The target was bacterial peptide deformylase, the enzyme that removes the formyl group from the N-terminus of newly made proteins. The site lay mostly on its β-strands and neighboring loops, and the binder was a 69-residue miniprotein. All structures and binding outcomes here were computed by a structure prediction model, and none was measured experimentally.

Target sequence: MRLEAKDIVKDTDPSVRQKSEKVQLPLSDEDRELALALVEYVKRSQDPEISEKEGLRPAVGIAAVQVGVHKRILGIVIPYEEDEDEVFCLVNPRIVSHSVQDSYLKGGEGCLSVEEVHEGYVPRHARIKVRAYDVLQDQEIELRASGYAAIVLQHEMDHFEGVLFYDRINQENPWQEIEDAEVIE

Starting binder: QRHYHINEERGIYVITEEFFKERLKEFAKEKGAKNLTEEEMRKLLKEFFPIGDFVDEEDIKRAKEVLAE

The two are predicted to dock like this:
Amino acid sequence: MRLEAKDIVKDTDPSVRQKSEKVQLPLSDEDRELALALVEYVKRSQDPEISEKEGLRPAVGIAAVQVGVHKRILGIVIPYEEDEDEVFCLVNPRIVSHSVQDSYLKGGEGCLSVEEVHEGYVPRHARIKVRAYDVLQDQEIELRASGYAAIVLQHEMDHFEGVLFYDRINQENPWQEIEDAEVIE
Amino acid sequence: QRHYHINEERGIYVITEEFFKERLKEFAKEKGAKNLTEEEMRKLLKEFFPIGDFVDEEDIKRAKEVLAE
């Protein structure tokens, strides 16, 4: 399976707002192939030559609903310059606890499914505890995350609930600073 | 089979149950922690988890079981 830019469902399509279903374990060959294809798409989107040639917007994460499959599967690739990428290929991820403190990206957020610009801070939990099946490690994991990784994880898991990042922006004052929040560059 | 992946600079802490058990026992021994109240256990665990100014009820239950062994 090779996902293409045309497979990305946009927020003008009401299907992006539907809730995704839990995936049955052990993972089927079809669901495993999809999970790996999500990560592979994100990796291609980050390669300057491939992304230009194939018309891919750069991305760090994607959920299965964004390619029309309403299953709780996500792929994340966070690049680091002189170091290995952080890669998450997660099935049925769930936040089991989180900090009181919020965080947000100073520059706001964007999404493969959203072509219109939506300016504003997107409040997230600063630190999260997640349980999931990790396809790449072929086992259940406990993941605690903060910073950029925590924000990306929460962004992608919101897709499972039909929630888009701009749903969380304060419409009255989109750029109002959030007291005591951790600001991520 | 990897039991853990920890990168504090990136805010990432991935563990298995086996790693939790072994590392917590070592950490409690280093701190001289014995016969802890629940509040003392929360403080120990907040130091133990690299991304954790928070500790939930599951963490407390698991820690009590591990340290009672």

At the start, the binder's second strand, G11 to I15, made backbone hydrogen bonds to target S146, R144 and E142. A loop and the third helix met the adjoining surface around target S97 and K129.

Q1E+I51Y was inferior to the starting design by the score and was dropped. Binder Q1 had grazed target Q139, whereas glutamate found no lasting partner. In a binder loop, I51 had brushed target R127, R144, A145 and S146, and tyrosine reached only R144 and S146. Such faint contacts did not reveal which substitution mattered.

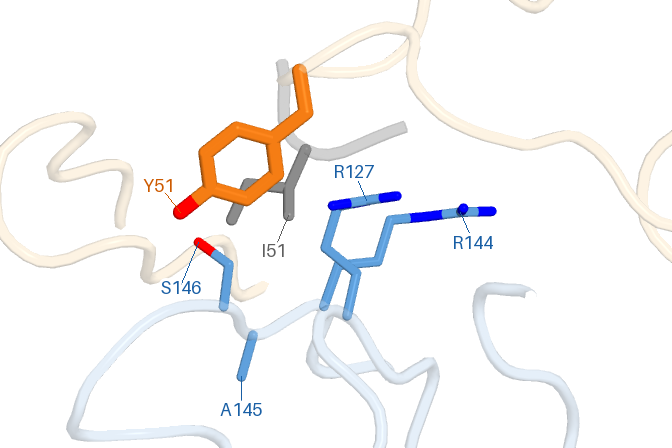
I51Y is shown with the old side chain in gray, the new one in orange, and target R127, R144, A145 and S146 in blue. Each close-up shows one of several predicted models, with close polar atoms joined by dashes; the text goes by what most predictions agree on, which may be fewer bonds.

R62K was predicted to destabilize the complex and was set aside. On the binder's third helix, lysine preserved the salt bridge to target E142 and remained near the like charge of R131, though no longer near K129. Binder I15, however, stopped resting against E142. Arginine's broader charged group may have held that glutamate in a more favorable position.

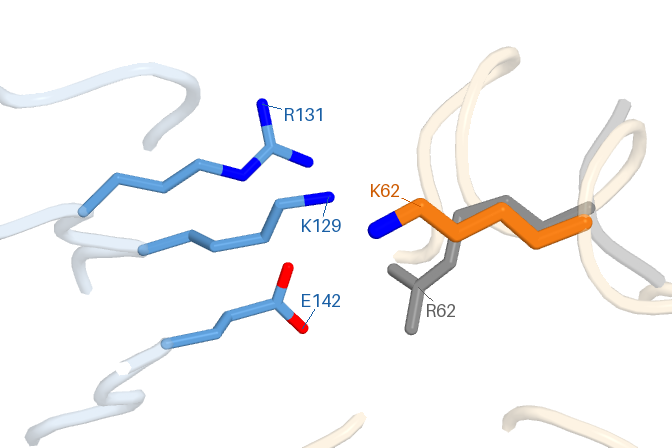
R62K is shown beside target K129, R131 and E142.

R10H+I12Q+F54M was expected to reduce affinity sharply. In a binder loop, R10 had formed salt bridges with target D83 and E86; histidine kept contact with Y80 and hydrogen-bonded to D83, but made neither bridge. Glutamine at strand position 12 gained a hydrogen bond to target Y80 while losing F88, and methionine at loop position 54 lost target K129. Weaker charge pairing and poorer nonpolar packing were both plausible causes, and the mutant was discarded.

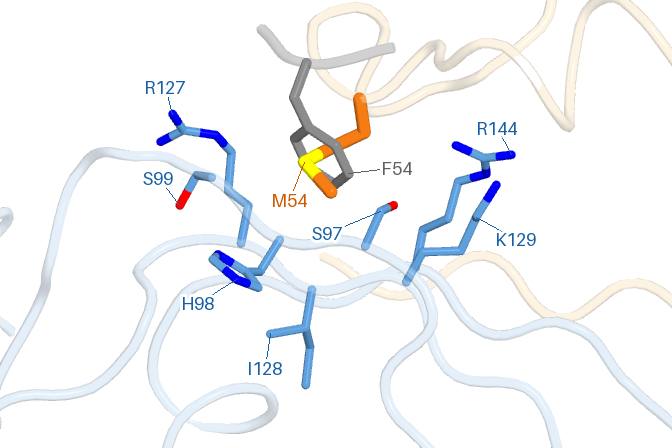
F54M is shown among target S97, H98, S99, R127, I128, K129 and R144.

I51V+E65K was superior by the score and became the working design. The smaller valine still brushed target R144 and S146, while position 65, on the third helix, had no stable target contact with either charge. Binder F54 gained a backbone hydrogen bond to target R144 and lost contact with S99. The loop may have settled differently, but neither substitution could be credited alone.

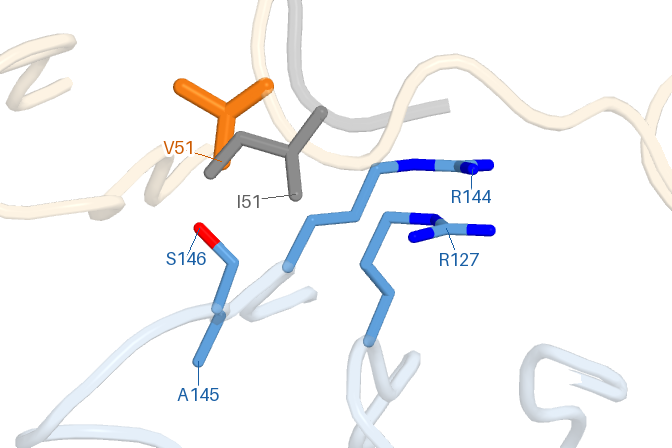
I51V is shown near target R127, R144, A145 and S146.

I15A was predicted to stabilize the complex and was carried forward. Alanine retained the strand's backbone hydrogen bond to target E142 but gave up isoleucine's side-chain contact with it, and binder R2 lost a backbone hydrogen bond to target Q139. These losses did not explain the gain. Possibly a small side chain suited the space beside a charged glutamate better than a bulky hydrophobic one.

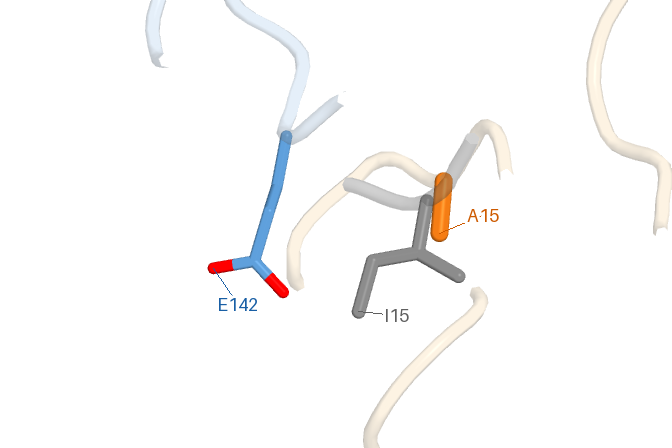
I15A is shown next to target E142.

By the score, I12Y+F54Y was far inferior, leaving the working design unchanged. Binder Y12 kept isoleucine's partners and added target A145. Binder Y54 hydrogen-bonded to target S97 and the H98 backbone, but no longer lay against R127, I128 and K129. Binder R10 also lost its bonds to target E84 and E86. The new hydroxyl at 54 may have drawn the ring from its seat, or the larger residue at 12 may have displaced R10.

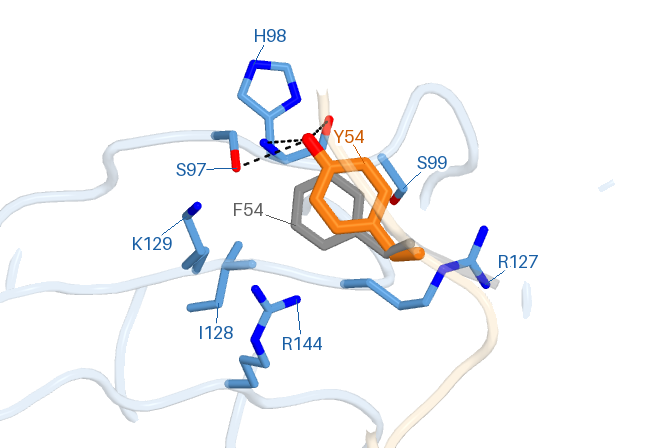
F54Y is shown with target S97 to S99, R127 to K129, and R144.

A large destabilization was predicted for D53F+E58F, which was not kept. Binder D53, in the loop, had paired with target R127, and E58, on the third helix, with K129 and R131. The phenylalanines instead leaned on target R144 and on V96 and R131, respectively, while binder F54 lost S97 and I128. Aromatic contact appeared to be a poor exchange for salt bridges on this basic surface.

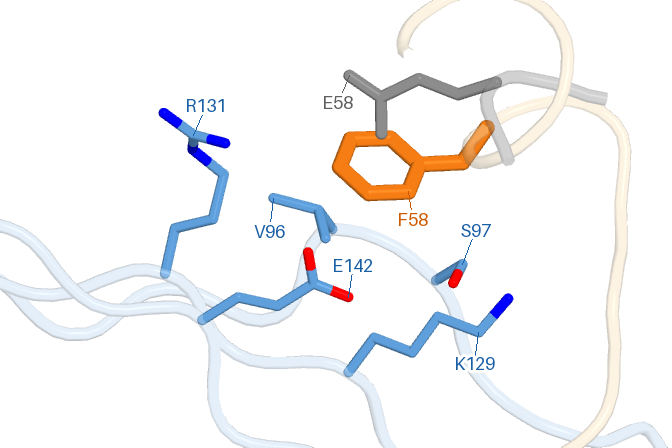
E58F is shown with target V96, S97, K129, R131 and E142.

P50G was expected to enhance affinity and joined the working design. Neither residue at this loop position held a target contact. The only new interaction placed binder E58 near the like charge of target E142, which could hardly account for an improvement. Glycine's backbone freedom may have relaxed the loop leading to binder F54.

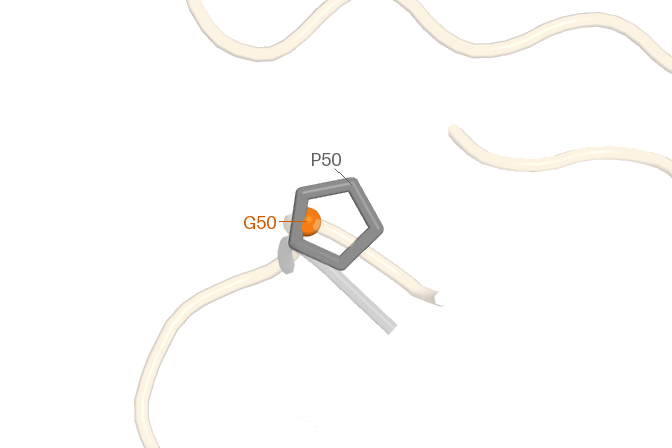
P50G is shown with no target residue close enough to draw.

L44F was predicted to destabilize the complex greatly and was rejected. This position on the second helix made no persistent target contact before or after, yet binder V51 came away from target A145 and S146. The larger ring may have disturbed the binder's own packing and shifted the loop indirectly.

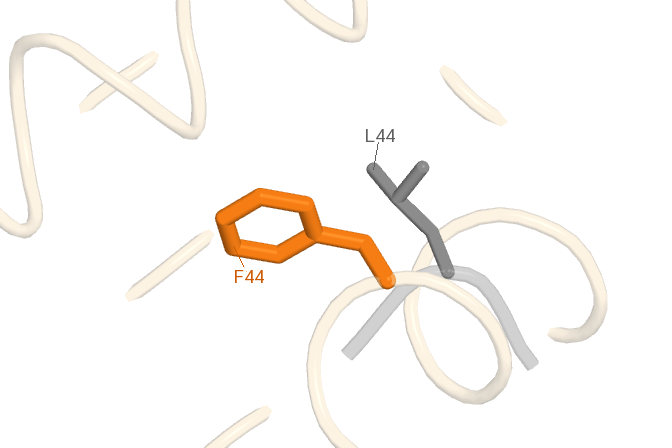
L44F is shown with the old binder laid onto the new pose and no target residue within drawing range.

The mutant R2I+I12F was inferior by the score and went no further. Near the binder's N-terminus, R2 had by now formed a salt bridge with target E86 and a backbone hydrogen bond to Q137; isoleucine only skimmed Q137 and Q139. On the strand, F12 kept target E86 but lost F88 and A149, although binder G11 gained a hydrogen bond to S146. The ring seemed to fit that nonpolar patch less well, but its effect was not isolated.

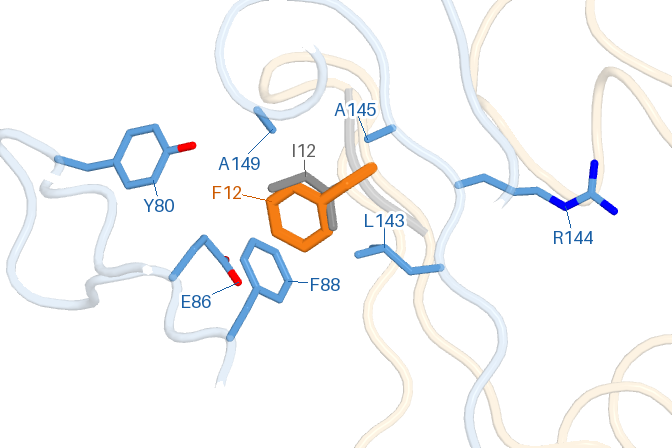
I12F is shown with target residues including Y80, E86, F88, L143 and A149.

For A15I+F19G, affinity was expected to fall steeply, and the working design stood. The restored isoleucine made the same backbone hydrogen bond to target E142 as alanine, and position 19, in the first helix, had no regular target partner in either form. Binder V51 lost contact with target S146. Undoing I15A probably contributed, but the contacts left the size of the drop unexplained.

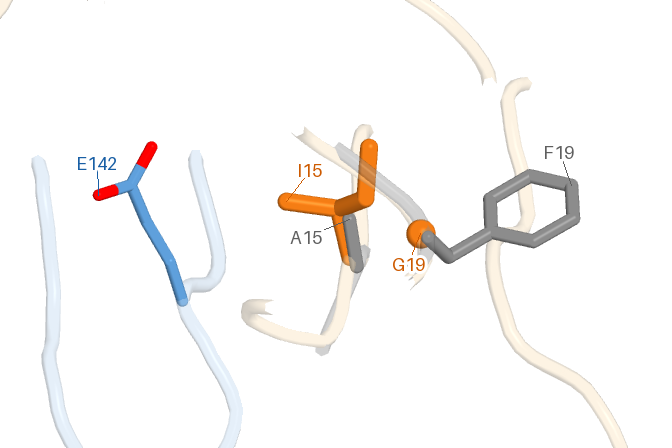
A15I and F19G are shown with target E142.

K43E left the score about level and was not adopted. Neither lysine nor glutamate engaged the target from this position on the second helix, consistent with its charge mattering little.

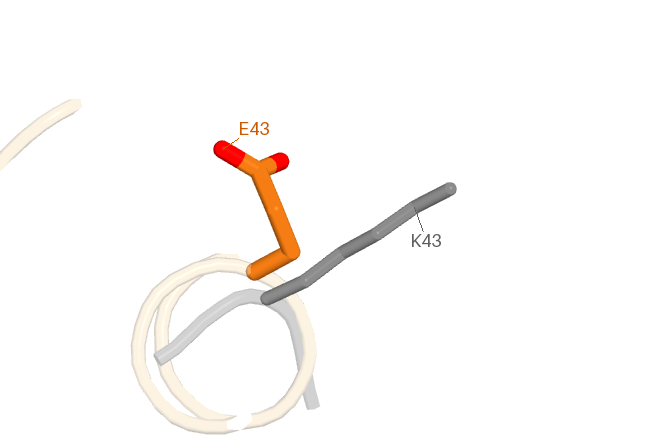
K43E is shown without target residues, as none lay near enough.

R2S was expected to leave affinity essentially unchanged, so arginine stayed. Serine gave up the salt bridge to target E86 and barely reached Q137, while binder D53 gained a backbone hydrogen bond to target R127. The contacts of R2 thus looked dispensable, which pointed toward I12F as the likelier liability in R2I+I12F.

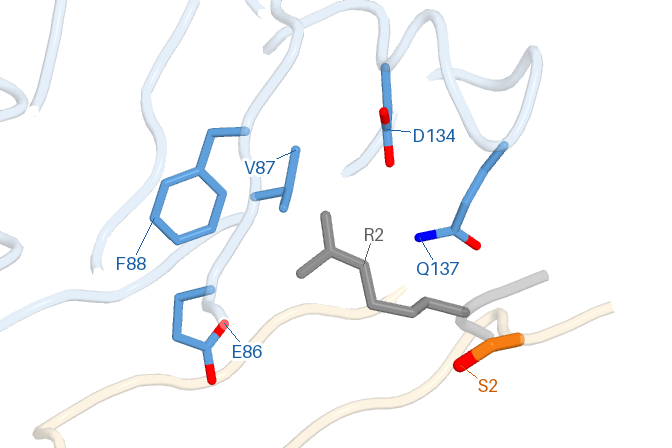
R2S is shown near target E86, V87, F88, D134 and Q137.

H5R+D56Y was far inferior by the score and was discarded. On the first strand, arginine replaced histidine's hydrogen bond to target E86 with a salt bridge. In the loop, binder D56 had hydrogen-bonded to target S97 and paired with K129; tyrosine rested on S97 and bonded to the H98 backbone instead. Removing an acid from the basic patch seemed the more probable cost.

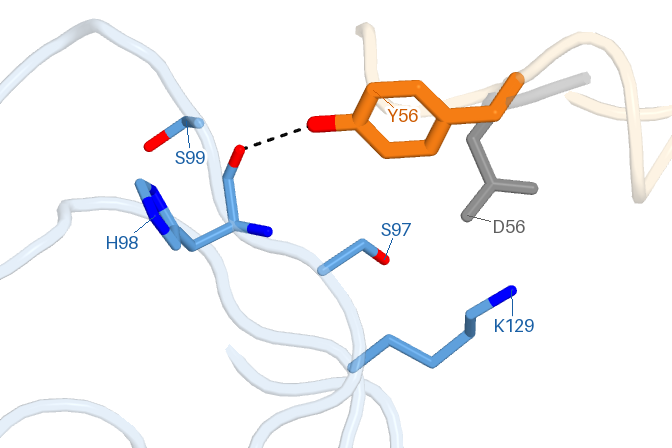
D56Y is shown beside target S97, H98, S99 and K129.

H3G+H5R+F19G was predicted to stabilize the complex, and all three substitutions entered the working design. Binder R5 again traded histidine's hydrogen bond for a salt bridge to target E86. Position 3 still only grazed target Q137, and position 19 remained without a partner. The salt bridge was an attractive explanation, though untested alone. Since H5R and F19G were tolerated here, their earlier companions, D56Y and A15I, became the stronger suspects for those losses.

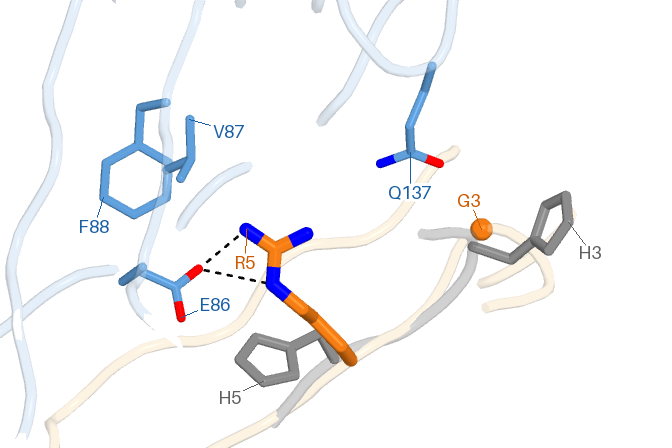
H5R and H3G are shown with target E86, V87, F88 and Q137.

The reversion V51I made little difference to predicted stability, and valine was retained. Valine had lain against target R144, A145 and S146, whereas isoleucine met R127 and R144. Either branched side chain apparently served, raising the possibility that E65K had contributed to the earlier gain.

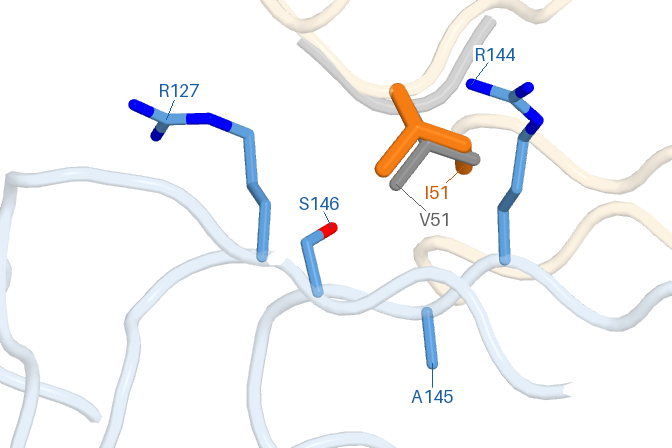
V51I is shown against target R127, R144, A145 and S146.

R5H+A15E+V51I was expected to reduce affinity and was not taken up. Binder H5 returned to a hydrogen bond with target E86, I51 made only glancing contacts, and F54 lost target S99. Binder E15 kept the backbone bond to target E142. With V51I roughly neutral alone, the cost probably came from the lost salt bridge, from placing an acid opposite E142, or from both.

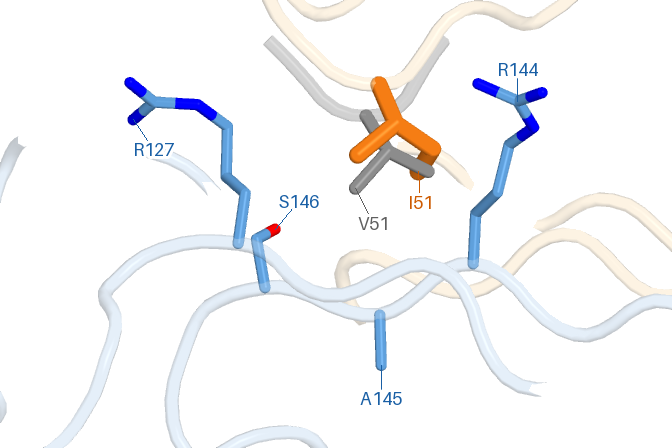
V51I, one of this mutant's substitutions, is shown with target R127, R144, A145 and S146.

The best design overall was H3G+H5R+I15A+F19G+P50G+I51V+E65K. It was far superior to the start by the score, and its interface was predicted with confidence.

Final binder: QRGYRINEERGIYVATEEGFKERLKEFAKEKGAKNLTEEEMRKLLKEFFGVGDFVDEEDIKRAKKVLAE

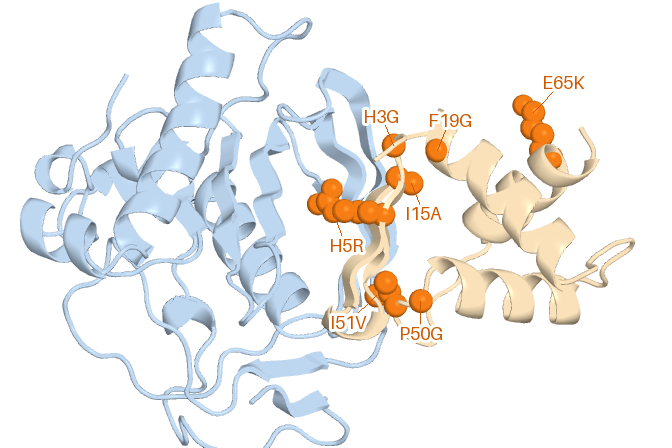
The whole final complex is shown with the target in pale blue, the binder in pale orange, and side chains that differ from the start as orange spheres.

Against this target, the predictions favored a binder strand whose backbone at positions 11, 13 and 15 paired with target S146, R144 and E142, with isoleucine at 12 against F88 and A149 and a small alanine at 15. They also favored phenylalanine at binder position 54, spanning target S97 to S99 and R127 to K129, preceded by glycine at 50 and valine or isoleucine at 51.

The preferred charges complemented each patch. Binder R5 and R10 faced target E86 and D83; binder D56, E58 and D59 faced the basic cluster of K129, R131 and R144; and arginine did better than lysine at 62 opposite target E142. The predictions disfavored mutants that exchanged interface acids for aromatics, replaced I12 or F54, or enlarged residue 15, although most of that evidence came from combined substitutions. They also strongly disfavored phenylalanine at binder position 44, even though it lay away from the interface.